The surface this binder covered was a mostly helical patch on a DUF86 domain-containing protein from Brevundimonas, where hydrophobic side chains lay alongside acidic and basic ones. The binder was a nanobody, and I'll number residues sequentially along each chain, without an antibody scheme. Every structure and binding effect I describe was computed, not measured.

Here is the target: MPLLSERDDDLALLDVMIEALDKVARYTAEVTADQFLASTLVQDAVALNFLVVGECANQLSNDAKMQAGDAPWPRIISLRNRIAHGYQFVDRLTIFGLAIEDADVLRATLGALRTELEAN

And here is the starting binder: QVQLVESGGGLVQAGGSLRLSCAASGYTSSILIYGWFRQAPGKEREGVAAMLASDGRTLYADSVKGRFTISRDKGKNTVYLQMDSLKPEDTATYYCAALDRWSDDGDAYHWGQGTQVTVSS

Predicted complex (target, then binder):
């Protein structure tokens, strides 16, 4: 059952990504920008979850990505590369900006894709 | 693509002030971070100040905190670095940078060509 196996793998990847984004939301709840920038613990926790999202997005099948063709897959995948290769001066502010501005939208996009793949 | 053009550099006495400008043009809607970096001769490029494009929150290097201020005029698509209480160690080429929300390995930043700041004692 090759097609069923690929679909089940994609659903599992989406579940991991959605959980990671839920953690990002929890970890940044009630945290100001100043508190985030002063806390390496929170910075590392958020960065790790974005790394997970990027790695899982890289592993998603092309068919799954094409079903959500409007999603910015190259940007999502590049989260892995940015975090894995450098965690420098501006990366702290970048990670906070992504957590506050983009994570909820990304979570909604992945949730919609998961629902679509599950129905098929 | 984004083009960045710096201006406002020059020679200034220690304790003086200078204001750098960075005019951004082209496709700027995906820019997440605007920043200033500097490089002194024989040293590696270092970050000085950064700002979230969306709401203006800032981050400063410890060496300039309290003396430098990054700001932005969204209407003119221009980013500024106000440099007060300048010291000789601030002497460097200053580069404006824009970090695209769309990033890949090594090419996440768009860079200006730099403007020289020289602080004499």
């Amino acid at each position: 059952m090759p097609l069923l196996s690929e679909r089940d793998d994609d659903l599992a990847l989406l579940d991991v990504m959605i959980e990671a984004l839920d953690k990002v939301a929890r970890y940044t709840a009630e945290v100001t920008a100043d508190q985030f920038l002063a806390s390496t613990l929170v910075q590392d926790a958020v960065a790790l979850n974005f790394l997970v999202v990027g790695e899982c997005a890289n592993q998603l099948s092309n068919d799954a990505k094409m079903q959500a063709g409007d999603a910015p897959w190259p940007r999502i995948i590049s989260l892995r590369n940015r975090i894995a290769h450098g965690y420098q001066f501006v990366d702290r502010l970048t990670i906070f900006g992504l957590a506050i501005e983009d994570a909820d939208v990304l979570r909604a996009t992945l949730g919609a894709l998961r629902t679509e793949l599950e129905a098929n | 693509q984004v083009q960045l053009v710096e201006s406002g550099g020059g020679l200034v006495q220690a304790g003086g002030s200078l204001r750098l400008s960075c005019a951004a043009s082209g496709y700027t809607s995906s820019i997440l971070i605007y920043g200033w970096f500097r490089q002194a001769p024989g040293k590696e490029r270092e970050g000085v100040a950064a700002m979230l494009a969306s709401d203006g929150r800032t981050l400063y290097a410890d060496s300039v905190k309290g003396r430098f201020t990054i700001s932005r005029d969204k209407g003119k698509n221009t980013v500024y670095l106000q440099m007060d209480s300048l010291k000789p160690e601030d002497t460097a080429t200053y580069y404006c940078a824009a970090l695209d929300r769309w990033s890949d390995d090594g090419d996440a930043y768009h860079w200006g060509q730099g403007t020289q700041v020289t602080v004499s004692s």

Each design was made from the best one so far, which I'll call the parent sequence. Edits were always in the binder.

We begin with I33→S in CDR1 and L52→F in CDR2. The isoleucine had rested on target V90, L93 and T94, and the leucine on L93 and G97. After these edits, the binder was predicted to bind more loosely. It had no reliable pose, but serine may have left a hydrophobic patch uncovered, or phenylalanine may have crowded it.

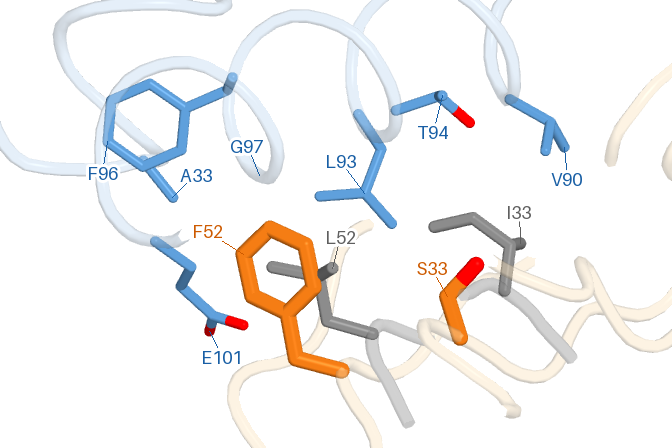
I33→S and L52→F near target V90, L93, T94 and G97, with old side chains gray, new ones orange and target residues blue. These views use one predicted model apiece and draw its polar contacts as dashes; only those that persist from model to model count as bonds in the text.

Next came M51→W in CDR2, with L99→W and Y109→M in CDR3. Binder L99 had leaned on target T94, while M51 and Y109 grazed target L93 and V90, respectively. Compared with the parent sequence, these edits produced much looser predicted binding. The binder's placement was uncertain, perhaps because the tryptophans needed too much room.

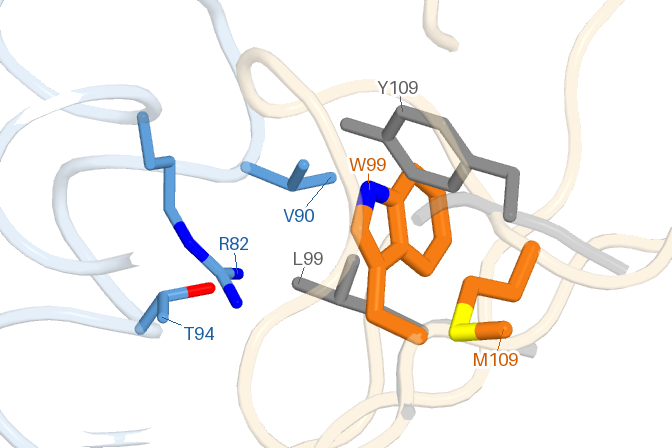
L99→W and Y109→M laid onto the parent pose, near target R82, V90 and T94.

L52→P removed the leucine over target L93 and G97, and R101→F removed a CDR3 arginine that formed salt bridges with target E101 and D102. The predicted effect on target engagement was a large reduction. No dependable pose emerged, though proline could have distorted CDR2, and phenylalanine offered the acids no countercharge.

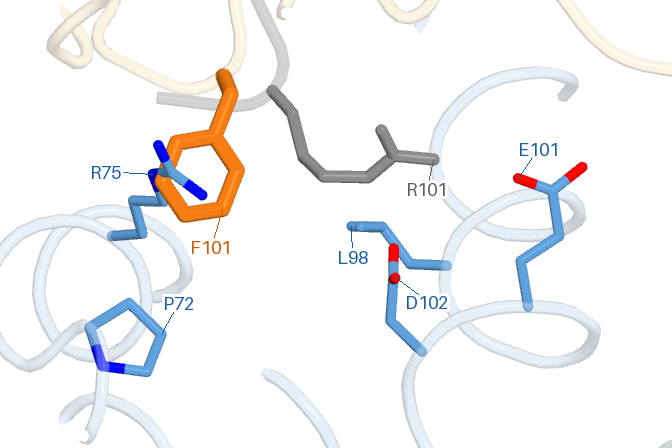
R101→F laid onto the parent pose, near target E101 and D102.

Consider R101→K, S103→L and D105→E, all in CDR3. The arginine had paired with those same acids, the serine had skimmed target P74, S78 and R82, and the aspartate had no lasting partner. This design tended to worsen modelled binding, and its pose was unresolved. Lysine kept the charge, so arginine's reach may have mattered, or another edit may have been responsible.

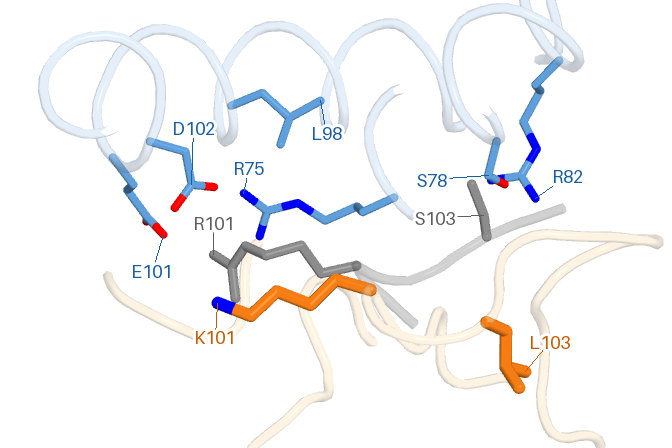
R101→K and S103→L near target S78, R82, E101 and D102.

L59→W changed a CDR2 leucine lying against target L37 and F89, and W102→L changed a CDR3 tryptophan against target R75. After these edits, the binder was expected to bind far more loosely. Its contacts could not be assigned, but it may have gained bulk in a tight space and lost a useful ring.

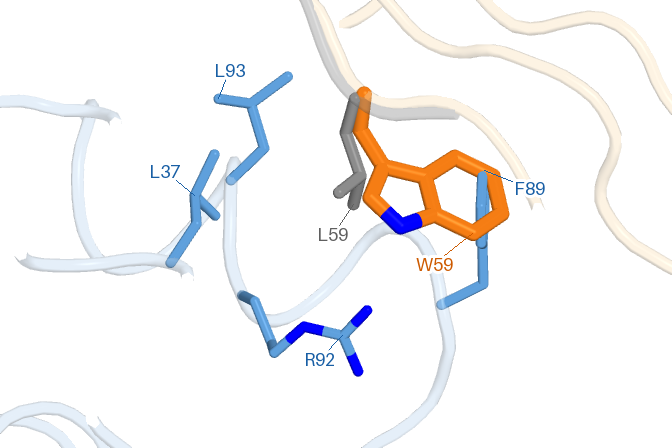
L59→W laid onto the parent pose, near target L37, F89 and L93.

L52→Q again replaced the leucine over target L93 and G97, while D105→I replaced an aspartate without a steady contact. Against the parent sequence, the pair produced looser computed binding. With no trustworthy pose, I can only suggest that a polar amide suited that nonpolar spot poorly.

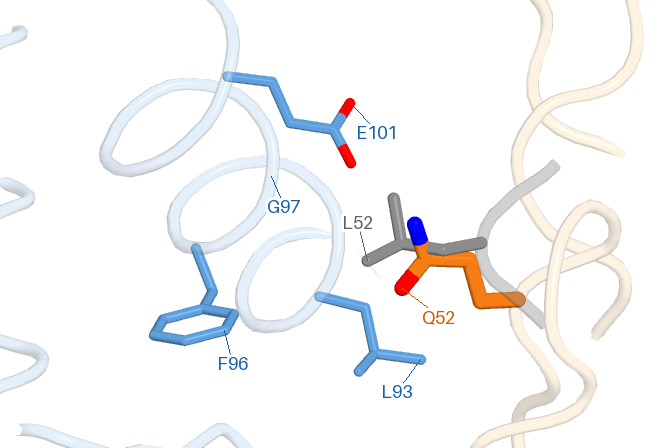
L52→Q near target L93, F96 and G97.

S103→A and Y109→D altered CDR3 residues at the fringe, the serine brushing target P74, S78 and R82, and the tyrosine V90. Predicted target engagement improved, and this became the parent sequence. Binder D109 and D100 now formed salt bridges with target R75, while A103 made only light contact. Binder W102 reached target F50 and L106, and binder D55 no longer sat near the like charge of target E101, although packing on target F96 and T94 lessened. Better charge pairing was a plausible cause, but neither edit was tested alone.

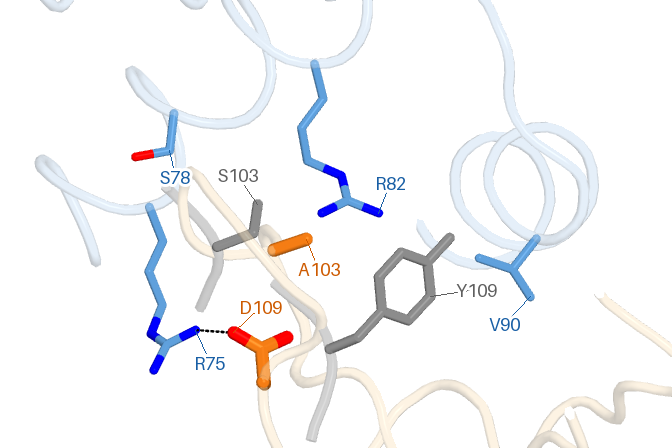
S103→A and Y109→D near target R75, S78, R82 and V90.

Now take R101→L with W102→Y. The arginine had bridged to target E101 and D102, and the tryptophan had nestled among target residues including F50, P72, I76, L79 and L98. This design was predicted to worsen binding greatly. It gave no convincing pose, and either the missing charge or the smaller ring could have contributed.

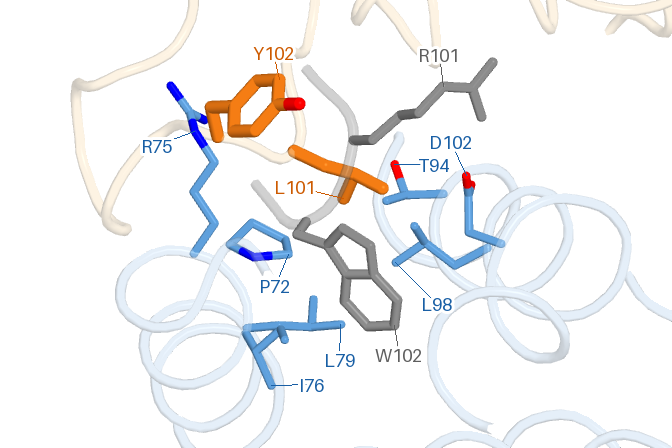
R101→L and W102→Y laid onto the parent pose, near target P72, R75, L98 and D102.

W102→Y appeared again, with S54→K in CDR2 and G106→P in CDR3. The tryptophan had occupied that hydrophobic niche, the serine had hydrogen-bonded to target E101, and the glycine had grazed target R82. After these edits, the binder was predicted to bind much more tightly, and all were carried forward. Binder K54 lay against target E101, binder Y102 kept only the packing on target R75, and the proline had no stable contact. Target R82 gained a salt bridge with binder D109 and a backbone hydrogen bond with binder D100, which gave up its bridge to R75. Lysine may have complemented the acidic surroundings, and proline may have stiffened the loop. Since tyrosine was tolerated here, arginine loss became the likelier explanation for the previous design.

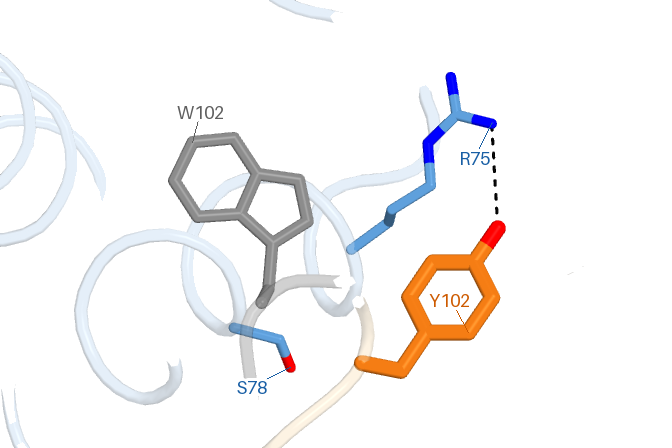
W102→Y near target R75 and S78, with the old binder laid onto the new pose.

A50→F enlarged a CDR2 alanine just touching target F89, V90 and L93. With it, D100→E lengthened the aspartate bonded to target R82, and D104→E one that skirted target P74, S78 and N81. Compared with the parent sequence, these produced looser predicted binding. The phenylalanine met target F89 and L93, binder E100 paired with target R75, and binder E104 rested on target S78. However, binder I33 lost target V90 and T94, and binder L52 lost target L93, so the additions may have displaced better packing.

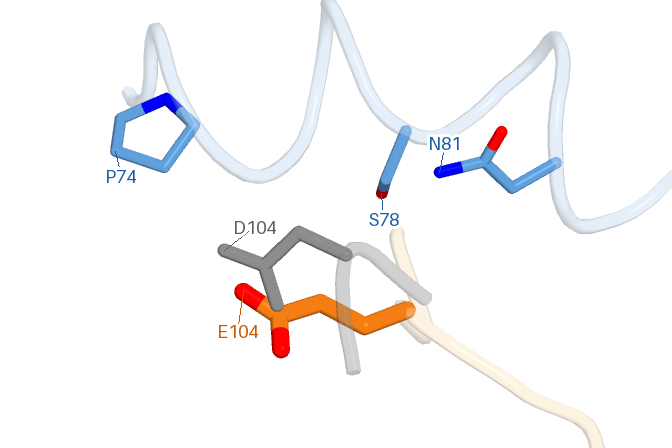
D104→E near target P74, S78 and N81.

L32→P changed a CDR1 leucine covering target T94, G97 and L98, and L99→M changed a leucine that by then touched target Y87. The computed effect on engagement was a steep drop. The binder could not be placed reliably, possibly because proline removed packing and bent CDR1.

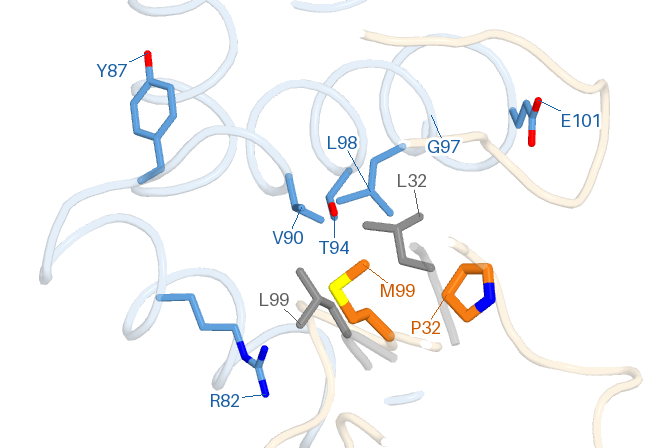
L32→P and L99→M near target Y87, T94, G97 and L98.

Consider D55→G and R57→G in CDR2, with A108→G in CDR3. The aspartate had touched target I100, the arginine had lain across target A33, L37 and F96 with a salt bridge to D34, and the alanine had no regular partner. The edits tended to improve modelled binding, giving a new parent sequence. The glycines made little or no contact, but the pose shifted. Binder L59 traded target R92 for L37, and binder L99 and D100 engaged target R75 as binder Y102 left it. Smaller, more flexible residues may have let the binder settle differently.

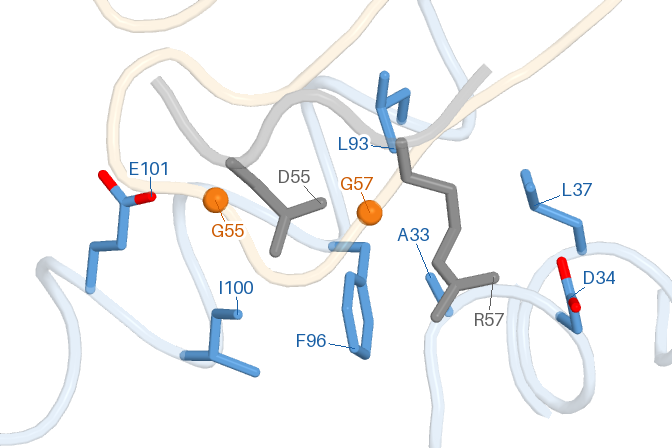
D55→G and R57→G near target A33, D34, F96 and I100.

L52→V, G57→L and L59→V all fell in CDR2. Binder L52 had covered target L93, F96 and G97, the glycine had brushed A33 and L93, and binder L59 had covered target L37, F89 and L93. After these edits, binding was predicted to be far looser. Binder V52 touched target E101 instead, the new leucine met target F96 and I100, and binder V59 kept its predecessor's partners. Binder I33, F37 and L99 all lost packing, suggesting that redistributing the bulk unseated neighboring parts of the interface.

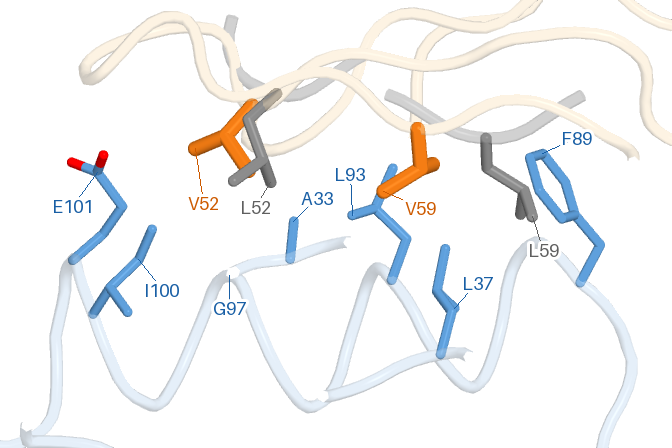
L52→V and L59→V near target L37, F89, L93 and E101.

L32→R replaced the leucine on target T94, G97 and L98, Y102→I the tyrosine then on target A71 and P72, and D104→L the aspartate on target P74. Relative to the parent sequence, they produced much looser predicted binding. The isoleucine met target R75 and L98, and the new leucine reached R82, T94 and L98. Binder R32 formed salt bridges with target E101 and D102, while binder R101 lost its bridge to E101, so the arginines may have competed.

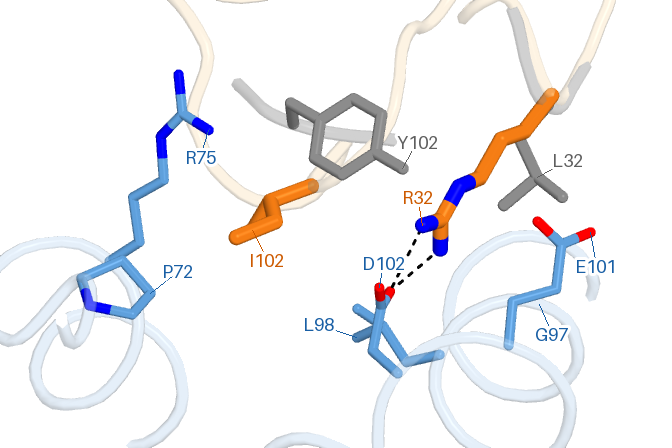
L32→R and Y102→I near target R75, L98, E101 and D102, with the old binder laid onto the new pose.

L59→F changed the leucine on target L37, F89 and L93, and R101→H the arginine paired with target E101 and D102. Expected engagement was greatly reduced. The phenylalanine kept target L37 and F89 but swapped L93 for R92. The histidine hydrogen-bonded to target D102 and R75 without forming salt bridges, probably because it was shorter and mostly uncharged.

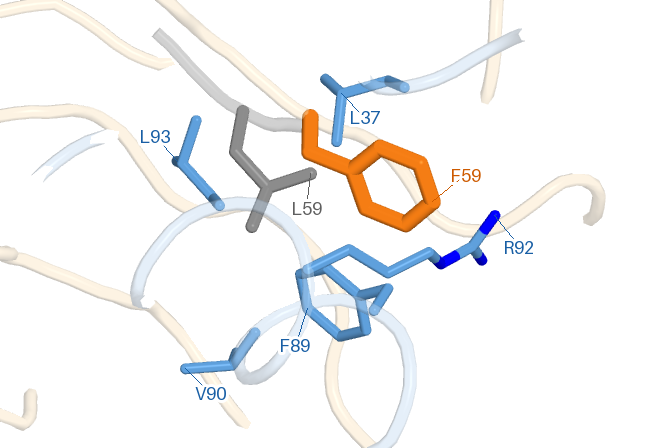
L59→F near target L37, F89, R92 and L93.

The best design overall, predicted to bind far better than the start, therefore carried S54→K, D55→G, R57→G, W102→Y, S103→A, G106→P, A108→G and Y109→D.

Here is its sequence: QVQLVESGGGLVQAGGSLRLSCAASGYTSSILIYGWFRQAPGKEREGVAAMLAKGGGTLYADSVKGRFTISRDKGKNTVYLQMDSLKPEDTATYYCAALDRYADDPDGDHWGQGTQVTVSS

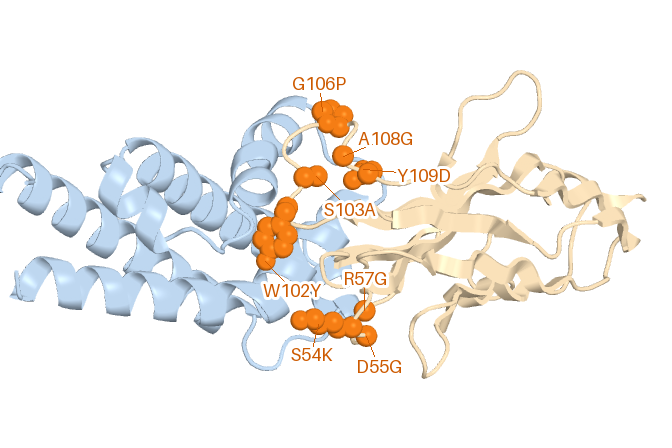
The final complex, with the target pale blue, the binder pale orange and side chains that differ from the start as orange spheres.

So what did this target want? Because edits came in groups, each preference is an inference. The predictions favored medium-sized aliphatic side chains at binder L32, I33, L52 and L59, joined by framework F37, over target L37 and the stretch from F89 to L98. They favored arginine at binder 101 facing target E101 and D102, and an acid at binder 109 facing target R75, with binder L99 packed alongside. They also accommodated lysine at binder 54, tyrosine at 102, proline at 106 and glycines at 55 and 57. They argued against replacing that arginine, adding a rival at binder 32, or exchanging the interface leucines for aromatic, polar or shorter residues, proline included.